Editing a nanobody against a Pseudobutyrivibrio HNH endonuclease

The target, an HNH endonuclease from Pseudobutyrivibrio: MSKSIMHQKDGTCYLCMMLKGDYDDHKITEEHHAVFGIANRNLAEHYGLKVYLCPEHHRTGKEAVHRNYKITKYLQEKAQVVFESKYPNESFREIFGKNFKLEDKPPEKKEIPKEPGFRFLEEE

The starting binder, a 113-residue nanobody: QVQLQESGGGLVQPGGSLRLSCAASGTLFLLNANGWYRQAPGKERELVASINFDDNTKYAESVEGRFTISRDNVKNTLYLQMNSLKPEDTAMYYCRDFPLSSWGQGTQVTVSS

The predicted pose of the binder on its target:
């Protein structure tokens, strides 16, 4: 089992911390591989692209990664950013077959904003 | 890896001000959730201030209104502005990157007359 390069397994929930400012370190958590896709699970494990989530943010809540595309997208983008910082001589796109980081001007598709709950996106 | 280094501590009189800095080596420190902890001798380490990736901040009740956490994306640096300092604020102050559970070495703040 590889160690995560995104999140220490220490009883914290990644999404509780990042979205809610809840830093309680006594939560029951489950491992989540941050790059979604059948072929990508083993690669995410190999490179440590995984986080630990409470049941609410993993499966059952409105902001759960398995129930909310915006949260899924956010975690995949974070995984790519962290990967490129840790492994600057490797190509995320070639290894995972996708690019989750948006260009400066994403095409006019139905893509969600990168950051949950933000209002800055419309003015800039 | 994120490596963190605190600075800006020192000796100050009650009512004074200090600004702590936490310099990070590594990319995208400011896309994480970060915070400041303190530990006085013989006491448990306590969270003083935190900032999540949306720049939403939280403070311990004992410092609310006196301390301000902020960060500078260009300098990859986390700050703690401490105003109206009291003797009970005397402690070693540590910055933390929450997801990686990375800590700095700490900077001492001493408030005494």

The site on the target combines helical residues, including Tyr14, Met17 through Lys20, Tyr74, Lys78 and Ser85, with loop residues such as Met6, Gln8, Asp10, Gly21 and Tyr23. The starting nanobody reaches it with all three binding loops, CDR1 to CDR3. Numbering is sequential along each chain.

All structures and binding effects here are computed predictions rather than measurements. Each step edits the incumbent, the best binder so far, and its edits carry forward only if the variant replaces it.

1. Thr27 to Tyr, Asn32 to Asp and Lys58 to Glu change residues that hydrogen-bond, respectively, to the target's Ser85, Lys78 and the backbone of Lys20 and Gly21. Versus the incumbent, the trio is predicted to bind worse. Asp32 forms a salt bridge with target Lys78, but the binder shifts and Glu58 has no lasting contact. Glutamate cannot donate lysine's hydrogen bonds, which may contribute.

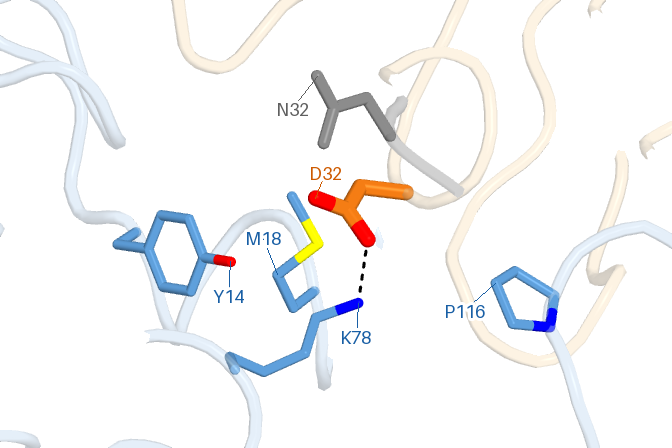
Asn32 to Asp, with the old side chain gray, the new one orange, and target residues including Met18 and Lys78 blue. In every panel, a dashed line is a polar contact in that particular model; the text counts only contacts that most of the models share.

2. Phe98 to Ile replaces a CDR3 ring lying against target Met17 and Tyr23. The edit is likely, relative to the incumbent, to be very detrimental to predicted binding. Ile98 keeps only Tyr23, suggesting that the shorter side chain cannot span both partners.

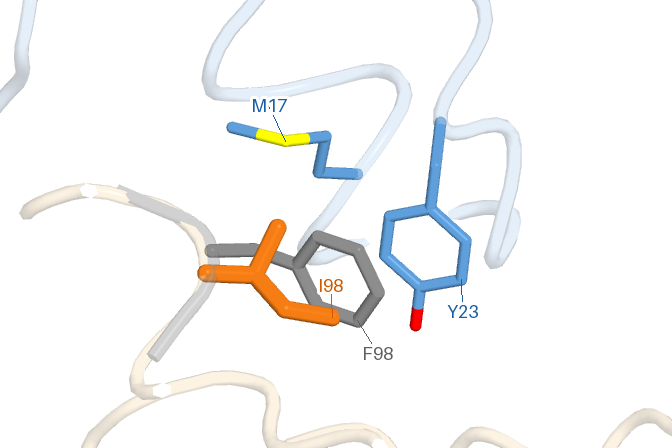
Phe98 to Ile beside target Met17 and Tyr23.

3. Leu100 to Trp enlarges the CDR3 residue resting on target Met6. The modelled effect on binding: a probable large impairment. The variant cannot be placed reliably on the target, perhaps because the double ring is too bulky here.

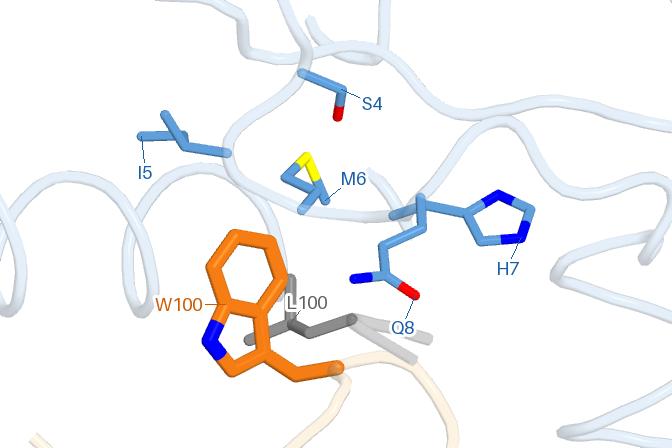
Leu100 to Trp beside target Ser4 through Gln8.

4. Leu31 to Asp comes with Phe53 to Ser. Leu31 makes a backbone hydrogen bond to target Lys78, while Phe53 covers target Met18, Leu19 and Tyr74. Built from the incumbent, this variant is predicted to be much the weaker binder. No dependable bound arrangement emerges, so contacts cannot explain the loss or assign it to either edit.

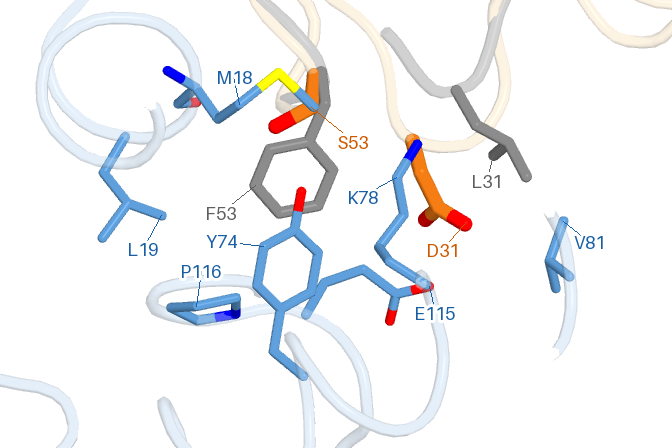
Phe53 to Ser and Leu31 to Asp, overlaid on the earlier pose near target Met18, Tyr74 and Lys78.

5. Leu31 to Asp now accompanies Leu100 to Phe, changing the leucines that meet target Lys78 and Met6. The pair is expected to bind far worse than the incumbent. Its placement is again uncertain. A ring at position 100 may fit poorly, as in step 3, though this pair cannot isolate that.

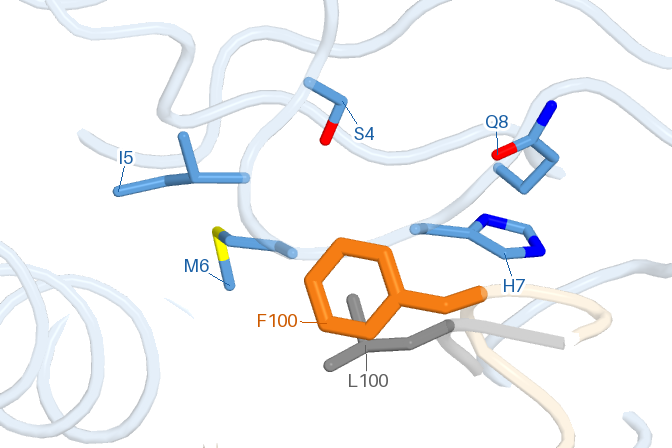
Leu100 to Phe beside target Ser4 through Gln8.

6. Leu28 to Glu alters a CDR1 contact with target Val81, and Asp54 to Asn alters a CDR2 residue without a regular partner. Together they are likely neutral for predicted binding, and the incumbent stays. Glu28 grazes target Ser85 and Asn54 grazes target Met18 and Leu19, so the Val81 contact seems dispensable.

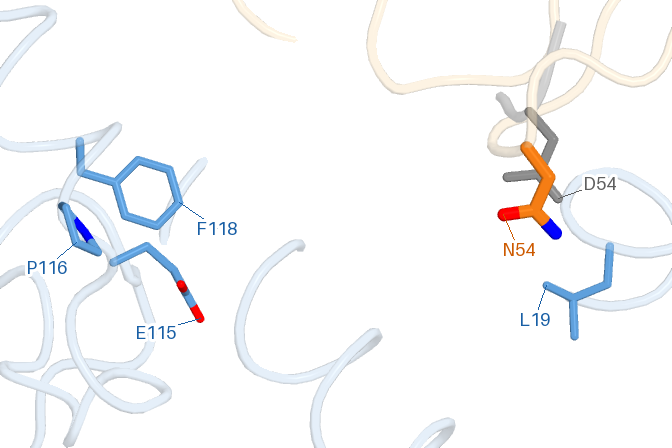
Asp54 to Asn near target Leu19, Glu115, Pro116 and Phe118.

7. This step combines Phe29 to Ile, Asn56 to Ile and Ser101 to Asn. Only Ser101 has a consistent partner, target Gln8. The computed effect on binding: a probable improvement, and all three edits enter the incumbent. Ile29 brushes target Ser85, Ile56 target Leu19, and Asn101 target Gln8 and Asp10. The binder's Thr27, Asn32 and Phe53 gain packing against target Lys86, Met18 and Lys78, respectively, while its Leu28 leaves Val81. The benefit may be indirect, and no single edit can claim it.

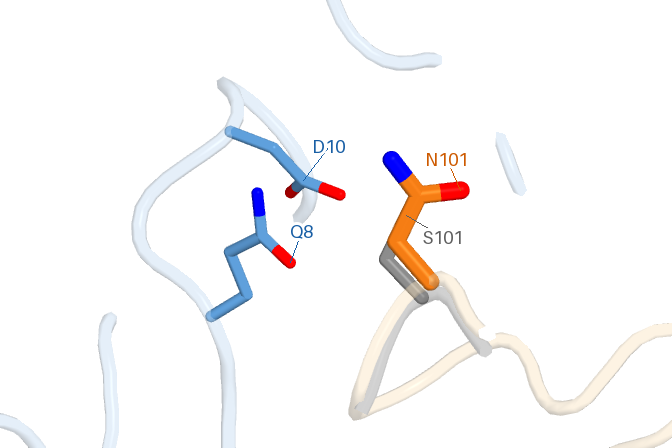
Ser101 to Asn beside target Gln8 and Asp10.

8. Phe53 to Val, Phe98 to Asp and Asn101 to Gly shrink three side chains. On the target, Phe53 meets Met18, Tyr74 and Lys78, Phe98 meets Met17 and Tyr23, and Asn101 skims Gln8 and Asp10. The variant is modelled as a far weaker binder than the incumbent. The nanobody repositions, with Val53 against target Leu19 and Tyr74. Asp98 hydrogen-bonds to target Tyr23 but misses Met17, a plausible cost that echoes step 2.

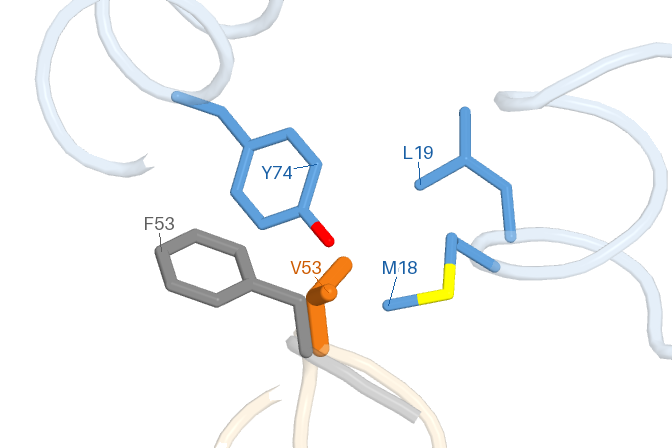
Phe53 to Val near target Met18, Leu19 and Tyr74, with the old binder overlaid on the new pose.

9. Asn52 to Trp and Asp54 to Trp add bulk to CDR2. Asn52 hydrogen-bonds to the target's Met18 backbone and touches its Gly21, while Asp54 skims its Met18 and Leu19. Versus the incumbent, predicted binding is far worse. Trp52 lies against target Met17 and Gly21, and Trp54 against Leu19. Although binder Phe53 gains a backbone bond, losing the hydrogen bonds from Asn52 and binder Lys58 may outweigh it.

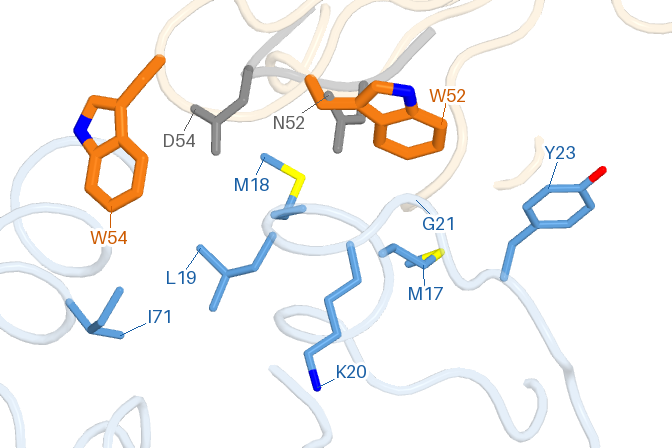
Asn52 to Trp and Asp54 to Trp beside target Met17 through Gly21.

10. Leu100 to Tyr changes a residue now touching target Met6 and His7. The edit is expected to be strongly detrimental to binding relative to the incumbent. Tyr100 contacts target Ile5 and Met6 and hydrogen-bonds to the Ile5 backbone, but loses His7. The new bond apparently cannot compensate for a ring where leucine's shape fits.

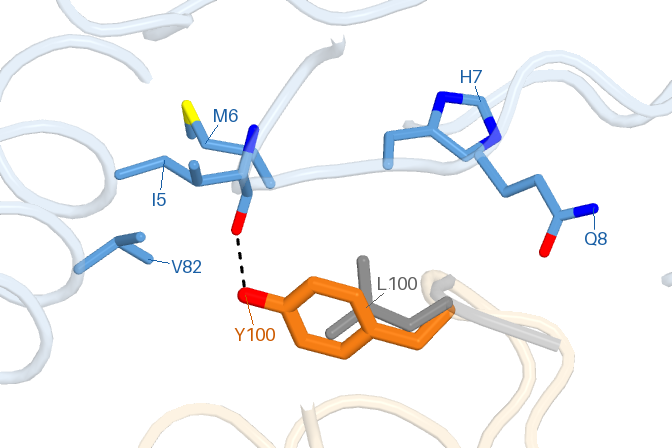
Leu100 to Tyr beside target Ile5 through Gln8 and Val82.

11. Asp54 to Gly and Asn101 to Ser change light contacts, the first with target Met18 and Leu19, the second with Gln8 and Asp10. The prediction: a probable wash, so neither is kept. Gly54 just reaches target Met18 and Ser101 settles against target Gln8. This hints that Asn101 is not essential to the gain in step 7.

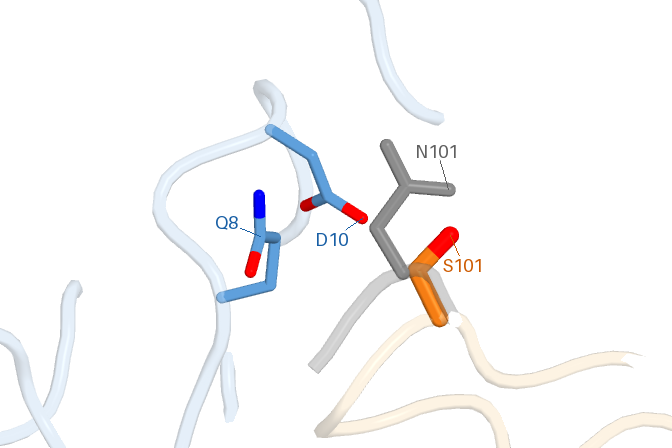
Asn101 to Ser beside target Gln8 and Asp10.

12. Phe53 to Ser, on its own, removes the ring touching target Met18, Tyr74 and Lys78. This variant is predicted to be the stronger binder and becomes the incumbent. Ser53 hydrogen-bonds to target Tyr74 and, through both backbone and side chain, to the Met18 backbone. Binder Asn52 also gains a bond to the target's Leu19 backbone. A small polar residue probably lets CDR2 bond closely with the helix. The contrast with step 4 suggests that accompanying residues matter.

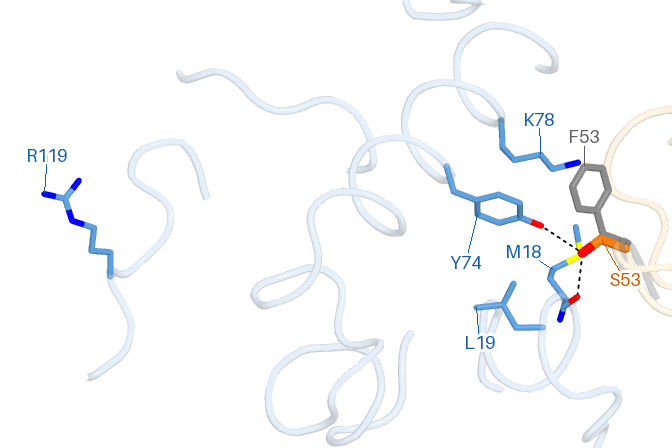
Phe53 to Ser near target Met18, Leu19, Tyr74 and Lys78.

13. Lys58 to Thr accompanies Pro99 to Tyr. Lys58 bonds to the target's Gly21 backbone, while Pro99 pairs backbones with target Gln8 and rests on Tyr14 and Met17. The pair is predicted to bind far worse than the incumbent. No trustworthy pose results. Tyrosine might disrupt a loop shape that proline holds, but either edit could be responsible.

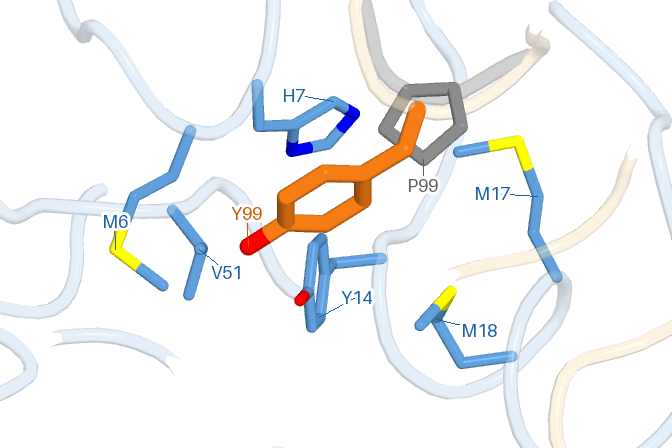
Pro99 to Tyr, overlaid on the earlier pose near target Tyr14, Met17 and Met18.

14. Ser50 to Arg and Ile56 to Tyr enlarge CDR2 residues that touch target Tyr23 and, faintly, Leu19. Relative to the incumbent, they are likely very detrimental to computed binding. Both new side chains pack against those same partners, but binder Ser53 loses packing with target Met18, and binder Lys58 loses its bond to Gly21. The added bulk may unseat these neighbours.

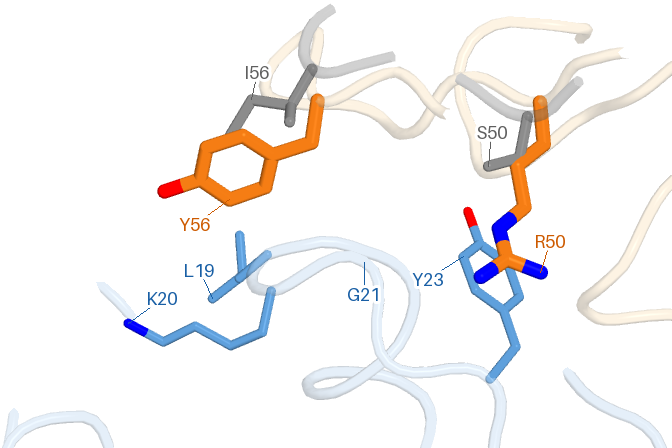
Ser50 to Arg and Ile56 to Tyr beside target Leu19, Lys20, Gly21 and Tyr23.

15. Leu31 to Asp joins Asp54 to Phe. Leu31 only grazes target Met18 and Lys78, and Asp54 target Met18 and Leu19. The modelled effect on binding: a probable improvement, and both edits enter the incumbent. Asp31 remains peripheral, while Phe54 lies against target Leu19 and Tyr74. Covering that hydrophobic patch, once occupied by binder Phe53, is a plausible reason, though neither edit is tested alone.

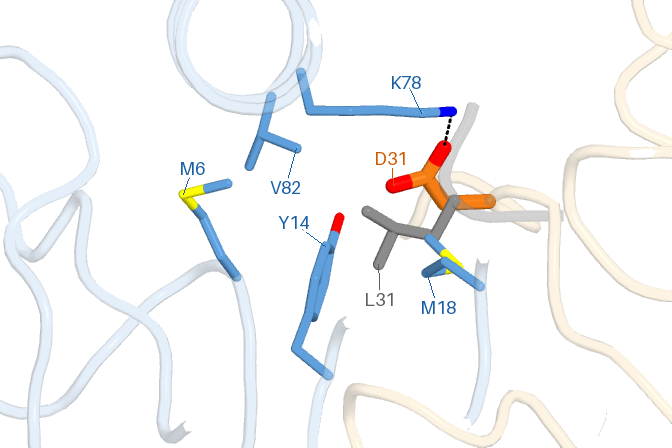
Leu31 to Asp near target Tyr14, Met18 and Lys78.

16. Leu100 to Tyr and Asn101 to Leu change the CDR3 stretch along target Met6, His7 and Gln8. The resulting variant is expected to be a much weaker binder than the incumbent. Tyr100 again trades target His7 for Ile5, and Leu101 hardly reaches Gln8. Step 10 suggests that the tyrosine could account for the loss.

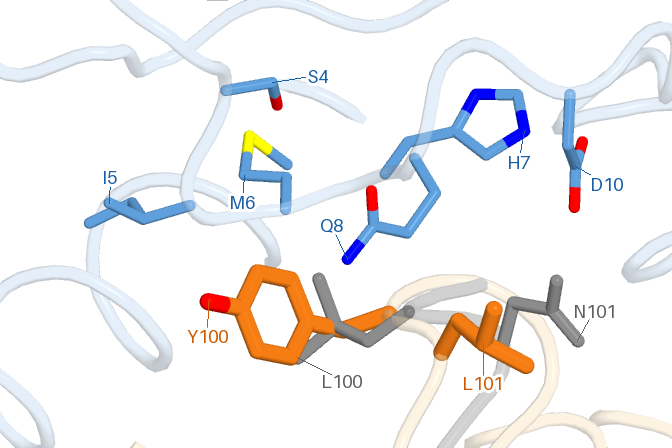
Leu100 to Tyr and Asn101 to Leu beside target Ser4 through Gln8 and Asp10.

17. Ile56 to Pro changes a contact with target Lys20, and Arg96 to Tyr a faint one with target Asp10. Versus the incumbent, the pair is computed to bind far worse. Neither new residue holds a contact, and binder Asn52 loses its bonds to the target's Met17 and Met18 backbone. Proline may distort CDR2, although losing the positive charge near Asp10 could also matter.

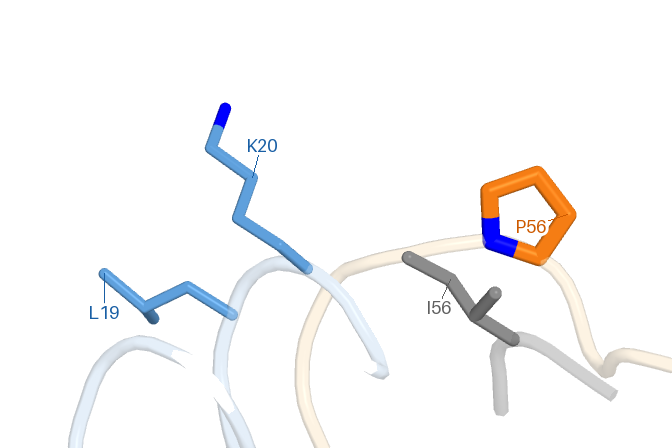
Ile56 to Pro beside target Leu19 and Lys20.

18. Leu100 to Ile moves the branch point of the side chain touching target Met6 and His7. The edit is likely neutral for predicted binding, so the incumbent keeps leucine. Ile100 retains both partners and adds target Ile5. This spot seems to accept aliphatic side chains of leucine's size.

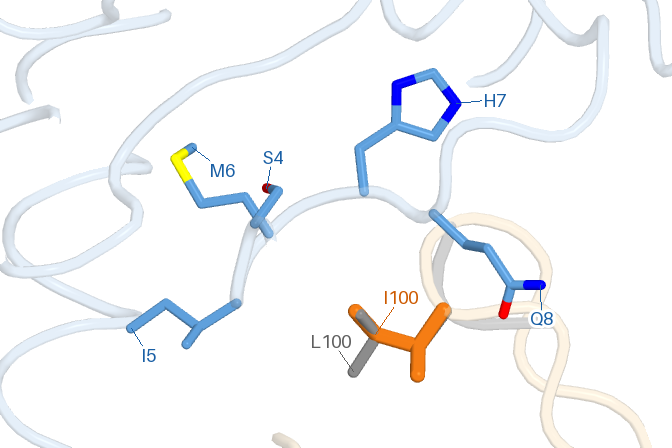
Leu100 to Ile beside target Ser4 through Gln8.

19. Thr27 to Trp and Asp31 to Ile alter CDR1, where Thr27 skims target Ser85 and Asp31 skims target Met18 and Lys78. The predicted result: a probable wash, leaving the incumbent in place. Trp27 spreads over target Ile5, Val82, Ser85 and Lys86, while Ile31 stays marginal. The contacts do not explain why that extra packing brings no gain.

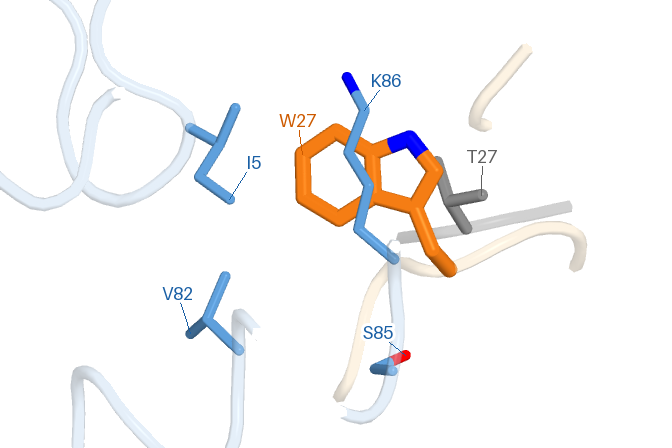
Thr27 to Trp beside target Ile5, Val82, Ser85 and Lys86.

The best design overall comes from step 15 and carries Phe29 to Ile, Leu31 to Asp, Phe53 to Ser, Asp54 to Phe, Asn56 to Ile and Ser101 to Asn. It is predicted to bind far better than the start, with a confidently modelled interface.

Its sequence: QVQLQESGGGLVQPGGSLRLSCAASGTLILDNANGWYRQAPGKERELVASINSFDITKYAESVEGRFTISRDNVKNTLYLQMNSLKPEDTAMYYCRDFPLNSWGQGTQVTVSS

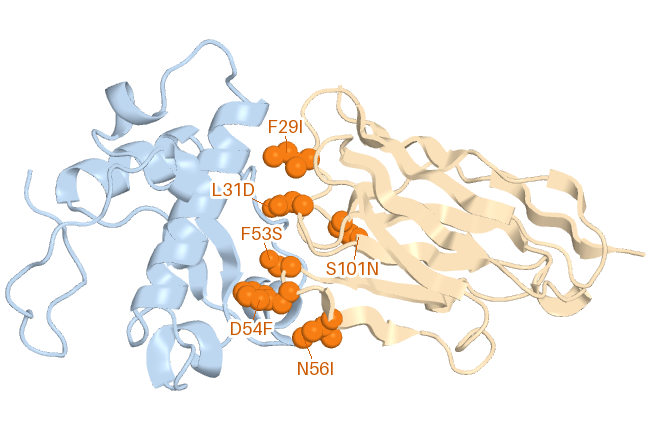
The final complex, with the target pale blue, the binder pale orange and side chains that differ from the start as orange spheres.

The predictions favor an interface carried by CDR2 and CDR3. In CDR2, that means small polar residues at 52 and 53: Asn52 bonds to the target's Met17 and Met18 backbone, and Ser53 to its Met18 backbone and Tyr74. Hydrophobic Phe54 covers target Leu19 and Tyr74, Ile56 rests on target Lys20, and Lys58 donates a hydrogen bond to the target's Gly21 backbone.

In CDR3, they favor aromatic Phe98 across target Met17 and Tyr23, Pro99 against target Tyr14 and the Gln8 backbone, and leucine or isoleucine at 100 against target Met6 and His7. CDR1 appears more tolerant.

The clearest things to avoid are rings at binder position 100 and loss of the ring at 98. Combined edits also argue, less directly, against bulk at 50 or 52, proline at 56, and replacing Lys58 or Pro99. Context matters too: Asp31 with Ser53 sharply lowers predicted binding in the starting nanobody, yet both belong to the best design.